Scientist: A leucine sits on a helix of our target, a HEPN domain-containing protein from the Patescibacteria group, with a 70-residue minibinder modelled against it.

The target is: MKNYENLNPTKEEITTLIESAEGRIKSAKVLLKEQQYRDAISRSYYAFLDAAKALLLTKGKTAKTHEGVLSLFGLEFGKSGEVPKELFRFYKRVKKDREEADYEFLRKFSKSETEEAIKMAEKFVSFIGKKIET

The starting binder is: QPTDDDREFVINSGYLMYLIASSEDEEEAEEDKREARERLAKASPRRLEMVREKLAQMGPEYLEAFNELQ

Folding the sequences together gives this model.
């Protein structure tokens, strides 16, 4: 096996994060078909997280926690208007859904709620991917 | 001297003040104010000062939102 020195590790990391976000959406769709709604919500949330991290890295910024990523993302791109408010509402909504999925075992998620979360994640990741390319 | 946890607290608090100050939806603003009050009530005086410094860097409207919560 040959190790290559990476001359641009930040760009490689950004690309990996976007590909991961896309993979999480693909996984969420499989889980939706298997009626695993809680797991599909979780995967949808991680798509937001990975895409947000990718865009923050284009500005050389990172955060330690999931809450920190959302907060820093909002301050960097929401305050400037670079990312529409609608997409921030999606991110916050699906983050809350994932927290309920993890910590409120009596909370049940419908197919419709799960489909919405996946669509929101698709819109967010698509926007972020296009923004990174420009 | 500031820890990574202190930095995260300051970033999260700054974002809440941004949401409160920029909100056009009074229901969302009131929910964010409740969260901010809970978070800030548990903060040490040192963390509160760090938050005030961050808000000053962001602009005066964010300090105003912070002071109105006190």
């Amino acid at each position: 096996m040959k190790n290559y020195e990476n001359l641009n590790p930040t760009k490689e990391e950004i690309t990996t994060l976007i590909e991961s976000a896309e993979g999480r959406i693909k996984s969420a769709k499989v889980l939706l078909k298997e009626q695993q709604y809680r797991d599909a919500i979780s995967r949808s949330y991680y798509a937001f997280l990975d895409a947000a991290k990718a865009l923050l890295l284009t500005k050389g910024k990172t955060a330690k926690t999931h809450e920190g990523v959302l907060s820093l993302f909002g301050l960097e791109f929401g305050k400037s208007g670079e990312v529409p408010k609608e997409l921030f509402r999606f991110y916050k909504r699906v983050k809350k859904d994932r927290e309920e999925a993890d910590y409120e075992f009596l909370r049940k998620f419908s197919k419709s709620e799960t489909e919405e979360a996946i669509k929101m994640a698709e819109k967010f990741v698509s926007f972020i991917g296009k923004k990174i390319e420009t | 001297q500031p820890t990574d946890d202190d930095r995260e607290f300051v970033i999260n608090s700054g974002y809440l003040m941004y949401l409160i100050a920029s909100s056009e939806d009074e229901e969302e603003a009131e929910e964010d104010k409740r969260e901010a009050r809970e978070r800030l009530a548990k903060a040490s005086p040192r963390r509160l000062e760090m938050v005030r410094e961050k808000l000053a860097q962001m602009g005066p409207e964010y300090l105003e939102a912070f002071n109105e919560l006190q």

What surrounds that leucine?

Colleague: Target L75 meets binder Y15 and Y18 from helix 1, and M58 from helix 3. Binder helix 2 supplies salt bridges nearby. Every structure and outcome here comes from computation, with nothing measured experimentally.

Scientist: Take each variant against the best design so far, the incumbent. What does Y18A do?

Colleague: It is a far poorer predicted binder. Y18 lies against target L75 and K79 and hydrogen-bonds to the backbone of G78 and K79. Alanine lacks both ring and hydroxyl, which may explain why no reliable pose emerges.

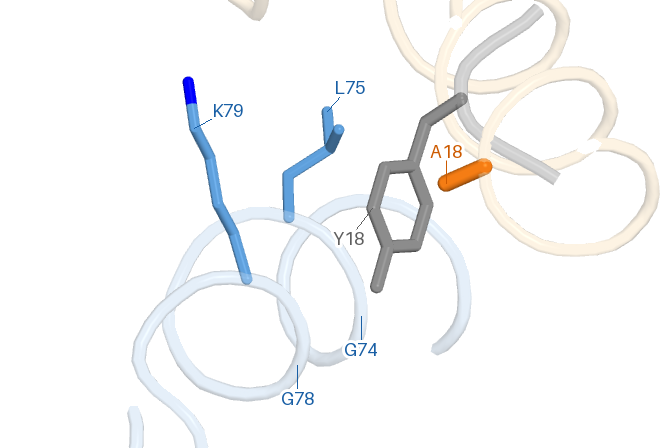
Y18A near target G74, L75, G78 and K79, with the old side chain gray, the new one orange and target residues blue. Only one of the repeated predictions is pictured each time, with dashes for its possible hydrogen bonds; the description keeps to bonds found in a majority of the models.

Scientist: And E8D with R39L?

Colleague: The modelled interaction gets much weaker. In helix 1, E8 hydrogen-bonds to target T65 and the backbone of K64 and G68, while helix 2's R39 pairs with target E67. Aspartate reaches less far and leucine has no charge, but the pose is uncertain and either could be responsible.

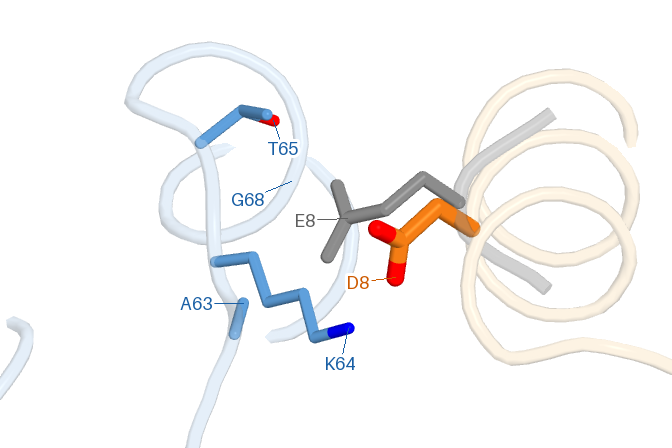
E8D beside target A63, K64, T65 and G68.

Scientist: How about E8L with I11N?

Colleague: That scores far below the incumbent, with no dependable placement. Leucine cannot make E8's hydrogen bonds, and asparagine puts a polar group where I11 rests on target S71 and L72. Both are plausible costs.

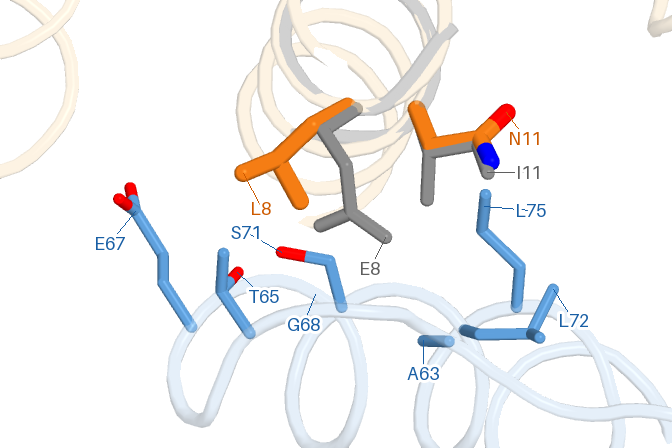
E8L and I11N, laid onto the earlier pose, near target T65, G68, S71 and L72.

Scientist: What about I11L with M58D?

Colleague: It is predicted to weaken binding. L11 keeps isoleucine's partners and adds target G68, but D58 loses methionine's contact with target L75. A charge probably suits that nonpolar surface poorly, though the swaps aren't separated. New salt bridges to target K92 and K96 don't compensate.

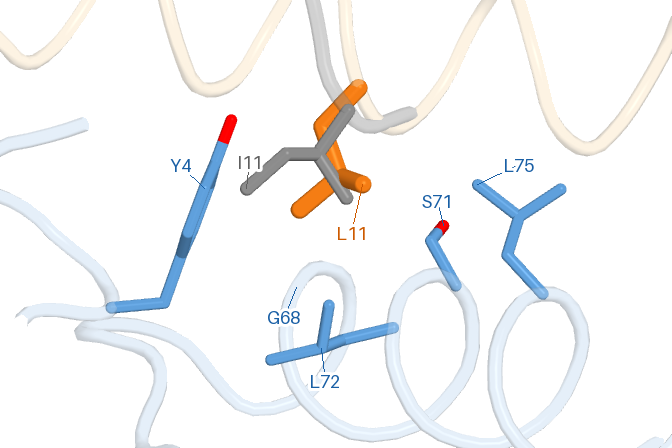
I11L among target G68, S71, L72 and L75.

Scientist: E8D together with E28D?

Colleague: A much poorer predicted binder, whose position is unclear. Both swaps keep the charge but shorten the side chain, so reach may matter for E8's hydrogen bonds, for helix 2's bridge from E28 to target R89, or for both.

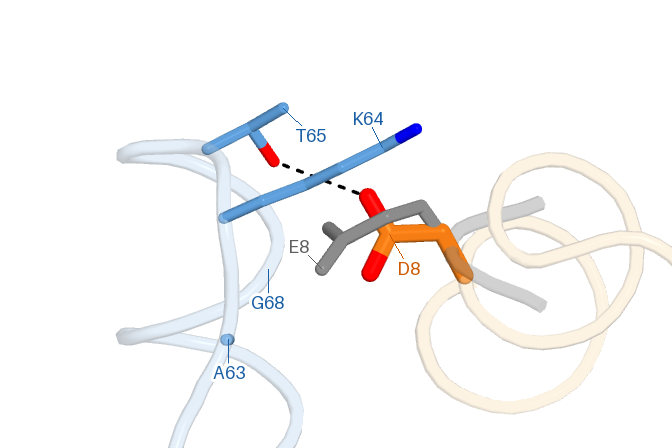
E8D next to target K64, T65 and G68.

Scientist: What happens with G14L and M58F?

Colleague: The modelled interaction gets weaker. Helix 1's G14 only grazes target L75, whereas leucine presses against it, and F58 keeps L75 while adding target K79. These added contacts don't explain the decline, though crowding is possible.

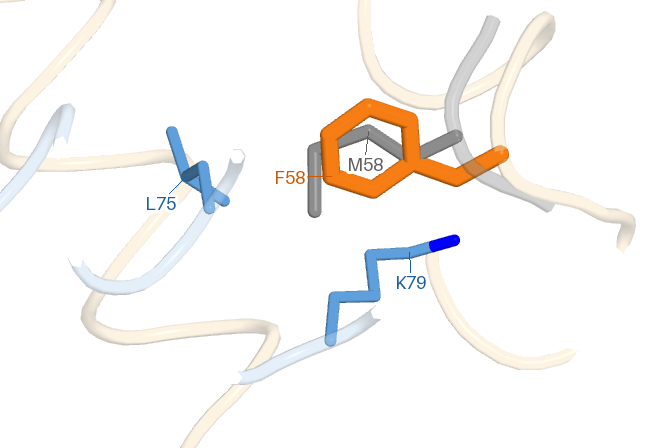
M58F beside target L75 and K79.

Scientist: And E8S with S22R?

Colleague: The pair is predicted to be very harmful. Serine may be too short for E8's hydrogen bonds, and arginine adds bulk and positive charge where helix 1's S22 brushes target K85. Without a trustworthy pose, both explanations are guesses.

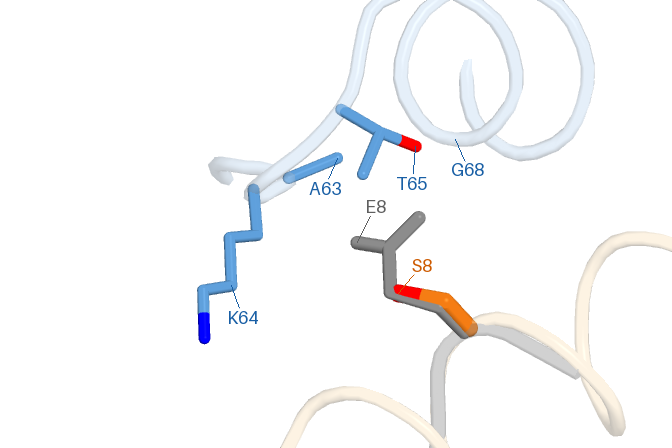
E8S, superimposed on the earlier pose, near target K64, T65 and G68.

Scientist: What does Y15T do?

Colleague: It is predicted to be harmless but no improvement, so the starting design stays. Tyrosine covers target S71, G74 and L75. Threonine trades G74 for F88 and hydrogen-bonds to the S71 backbone, while binder E8 shifts its contacts away from target K64. A ring seems dispensable here.

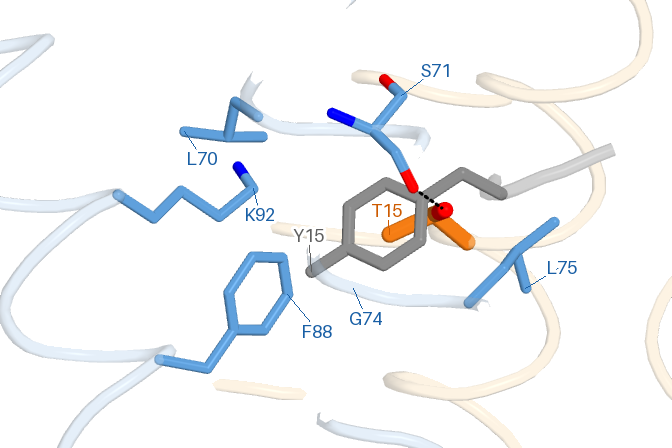
Y15T facing target S71, G74, L75 and F88.

Scientist: And Y15F with E35R?

Colleague: That is a better predicted binder, and it becomes the incumbent. F15 keeps tyrosine's contacts and adds target F88, a suitable neighbour for a nonpolar ring. In helix 2, R35 removes a negative charge near target E67 but finds no lasting partner. This variant alone can't divide the credit.

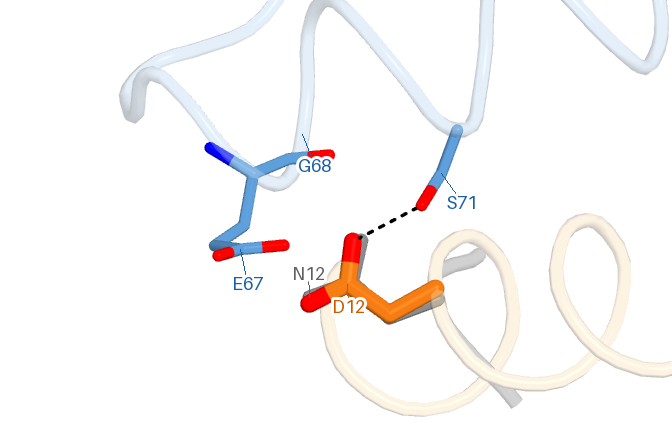
N12D near target E67, G68 and S71.

Scientist: One variant comes before that swap, though: N12D with Y62F, made on the starting design. How does it compare with that design?

Colleague: It scores far below it, has no reliable pose and is dropped. Helix 1's N12 hydrogen-bonds to target E67 and S71, so aspartate may be repelled by E67. Helix 4's Y62, which leans on target K79, also loses its hydroxyl. The design carried forward is the one with Y15F and E35R.

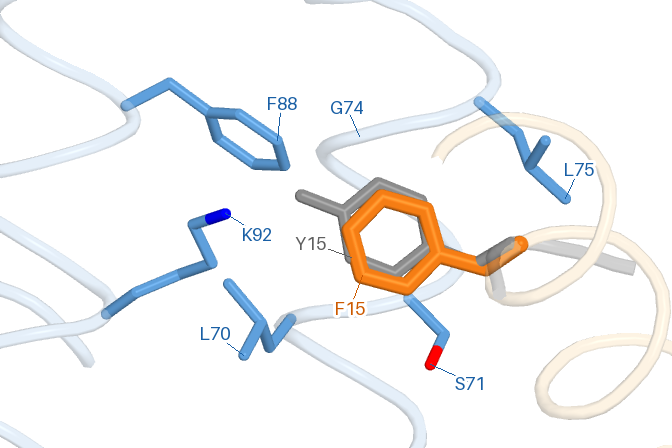
Y15F facing target S71, G74, L75 and F88.

Scientist: On that incumbent, what does G14A do?

Colleague: It is predicted to strengthen binding, and is kept. Like glycine, alanine only skims target L75, so contacts don't explain the gain. It may steady helix 1 without the bulk of leucine.

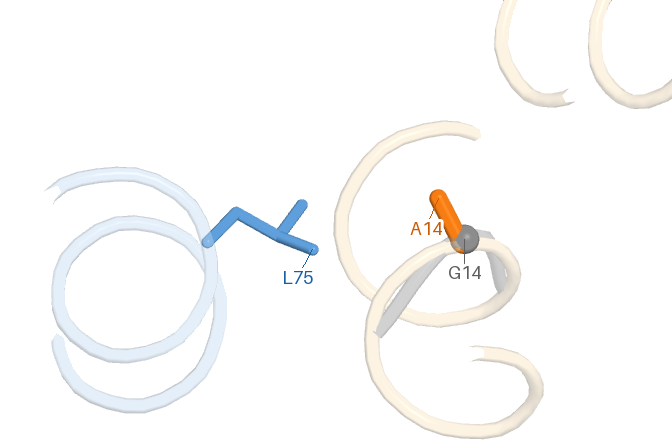
G14A beside target L75.

Scientist: What about Y18G?

Colleague: The modelled interaction gets far weaker. Glycine gives up the packing on target L75 and K79 and the backbone hydrogen bonds, and binder F15 loses target L70. A new hydrogen bond from binder Y62 to K79 doesn't rescue it. As with alanine, the missing tyrosine side chain seems costly.

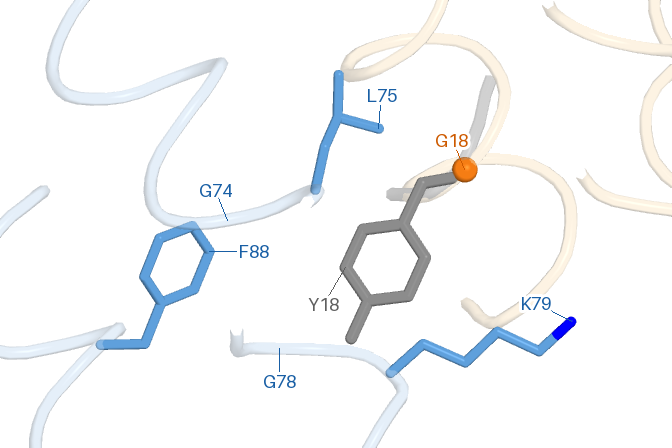
Y18G near target L75, G78, K79 and F88.

Scientist: R7K with E24D?

Colleague: Predicted binding is about unchanged, so neither is kept. Position 7 in helix 1 has no regular partner either way. In a binder loop, D24 exchanges a faint contact with target K85 for a salt bridge to R89, without evident benefit.

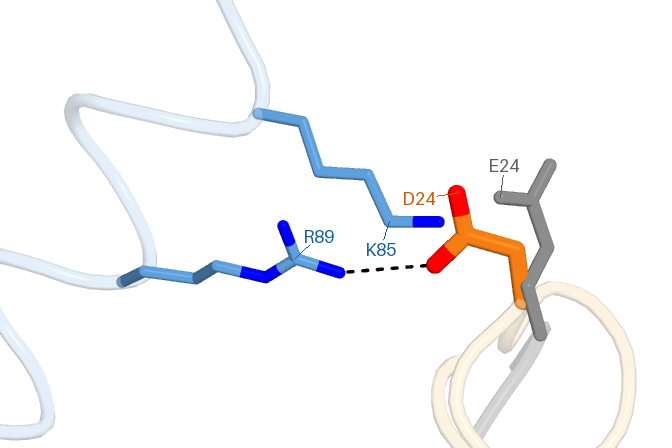
E24D near target K85 and R89.

Scientist: And R35E, restoring the glutamate?

Colleague: It scores level with the incumbent, which stays. R35 hardly reaches target E67, while E35 sits near that like charge but bridges to target K92, and these effects may cancel. That suggests Y15F drove the earlier gain, although F15 loses target F88 here.

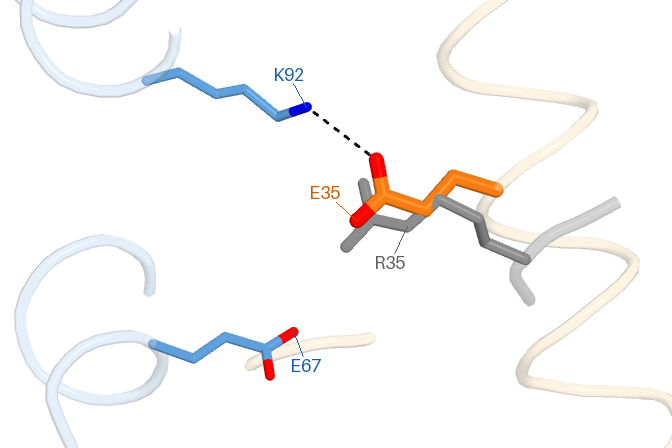
R35E near target E67 and K92.

Scientist: How does N12F with M58L fare?

Colleague: It is predicted to weaken binding greatly. F12 still touches target E67 but loses the hydrogen bond to S71, and binder R39's bridge to E67 disappears. L58 keeps target K79 but leaves L75. Any of these losses could matter.

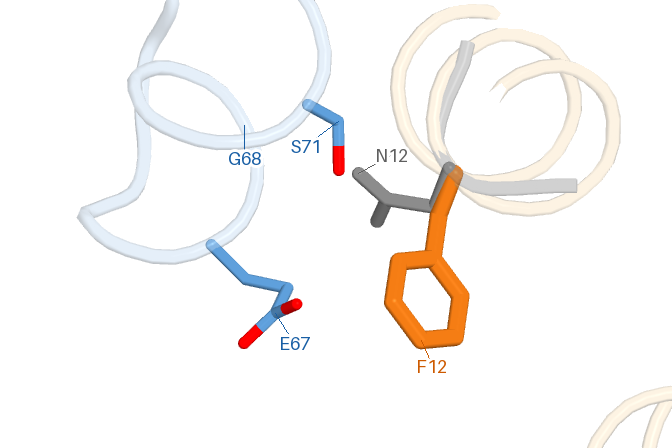
N12F beside target E67, G68 and S71.

Scientist: And S22T with R35E?

Colleague: That scores above the incumbent and replaces it. S22 has no stable contact, whereas T22 hydrogen-bonds to target K85 through backbone and side chain. E35 again bridges to target K92, and binder L19 settles against R89 and K92. Since R35E alone is neutral, threonine probably makes the difference.

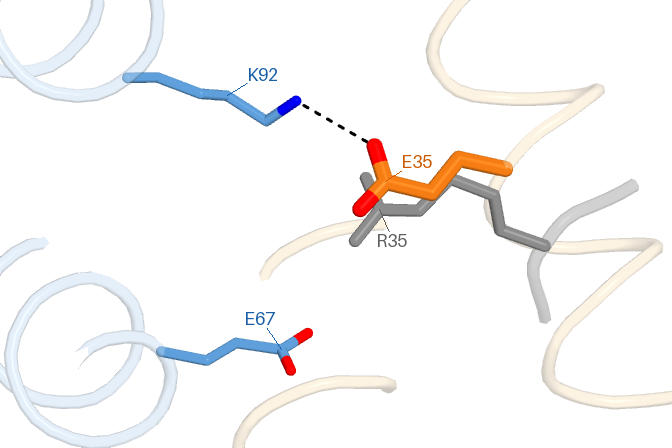
R35E with target E67 and K92.

Scientist: Which design is best overall?

Colleague: The one carrying G14A, Y15F and S22T, a far better predicted binder than the start, with a confidently modelled interface: QPTDDDREFVINSAFLMYLIATSEDEEEAEEDKREARERLAKASPRRLEMVREKLAQMGPEYLEAFNELQ

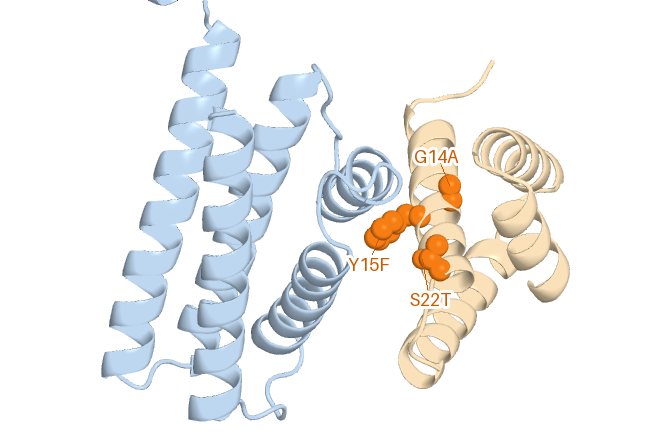
The final complex, with the target pale blue, the binder pale orange and side chains that differ from the start as orange spheres.

Scientist: So what does this target want?

Colleague: The predictions favor a helix covering the target's L75 and F88 patch with I11, F15, Y18 and L19, supported by M58. Position 18 appears to need its tyrosine, position 15 is more tolerant, and a small alanine suits 14. Around that patch they favor hydrogen bonders: a long glutamate at 8 for the target's K64 and T65 loop, a neutral asparagine at 12 for S71, and threonine at 22 for K85. Helix 2 offers acids to target R89, K92 and K96, and arginine to E67.

They argue against trimming Y18. Less certainly, since those swaps come in pairs, they also argue against replacing E8, N12 or M58, or putting a bulky residue at 14.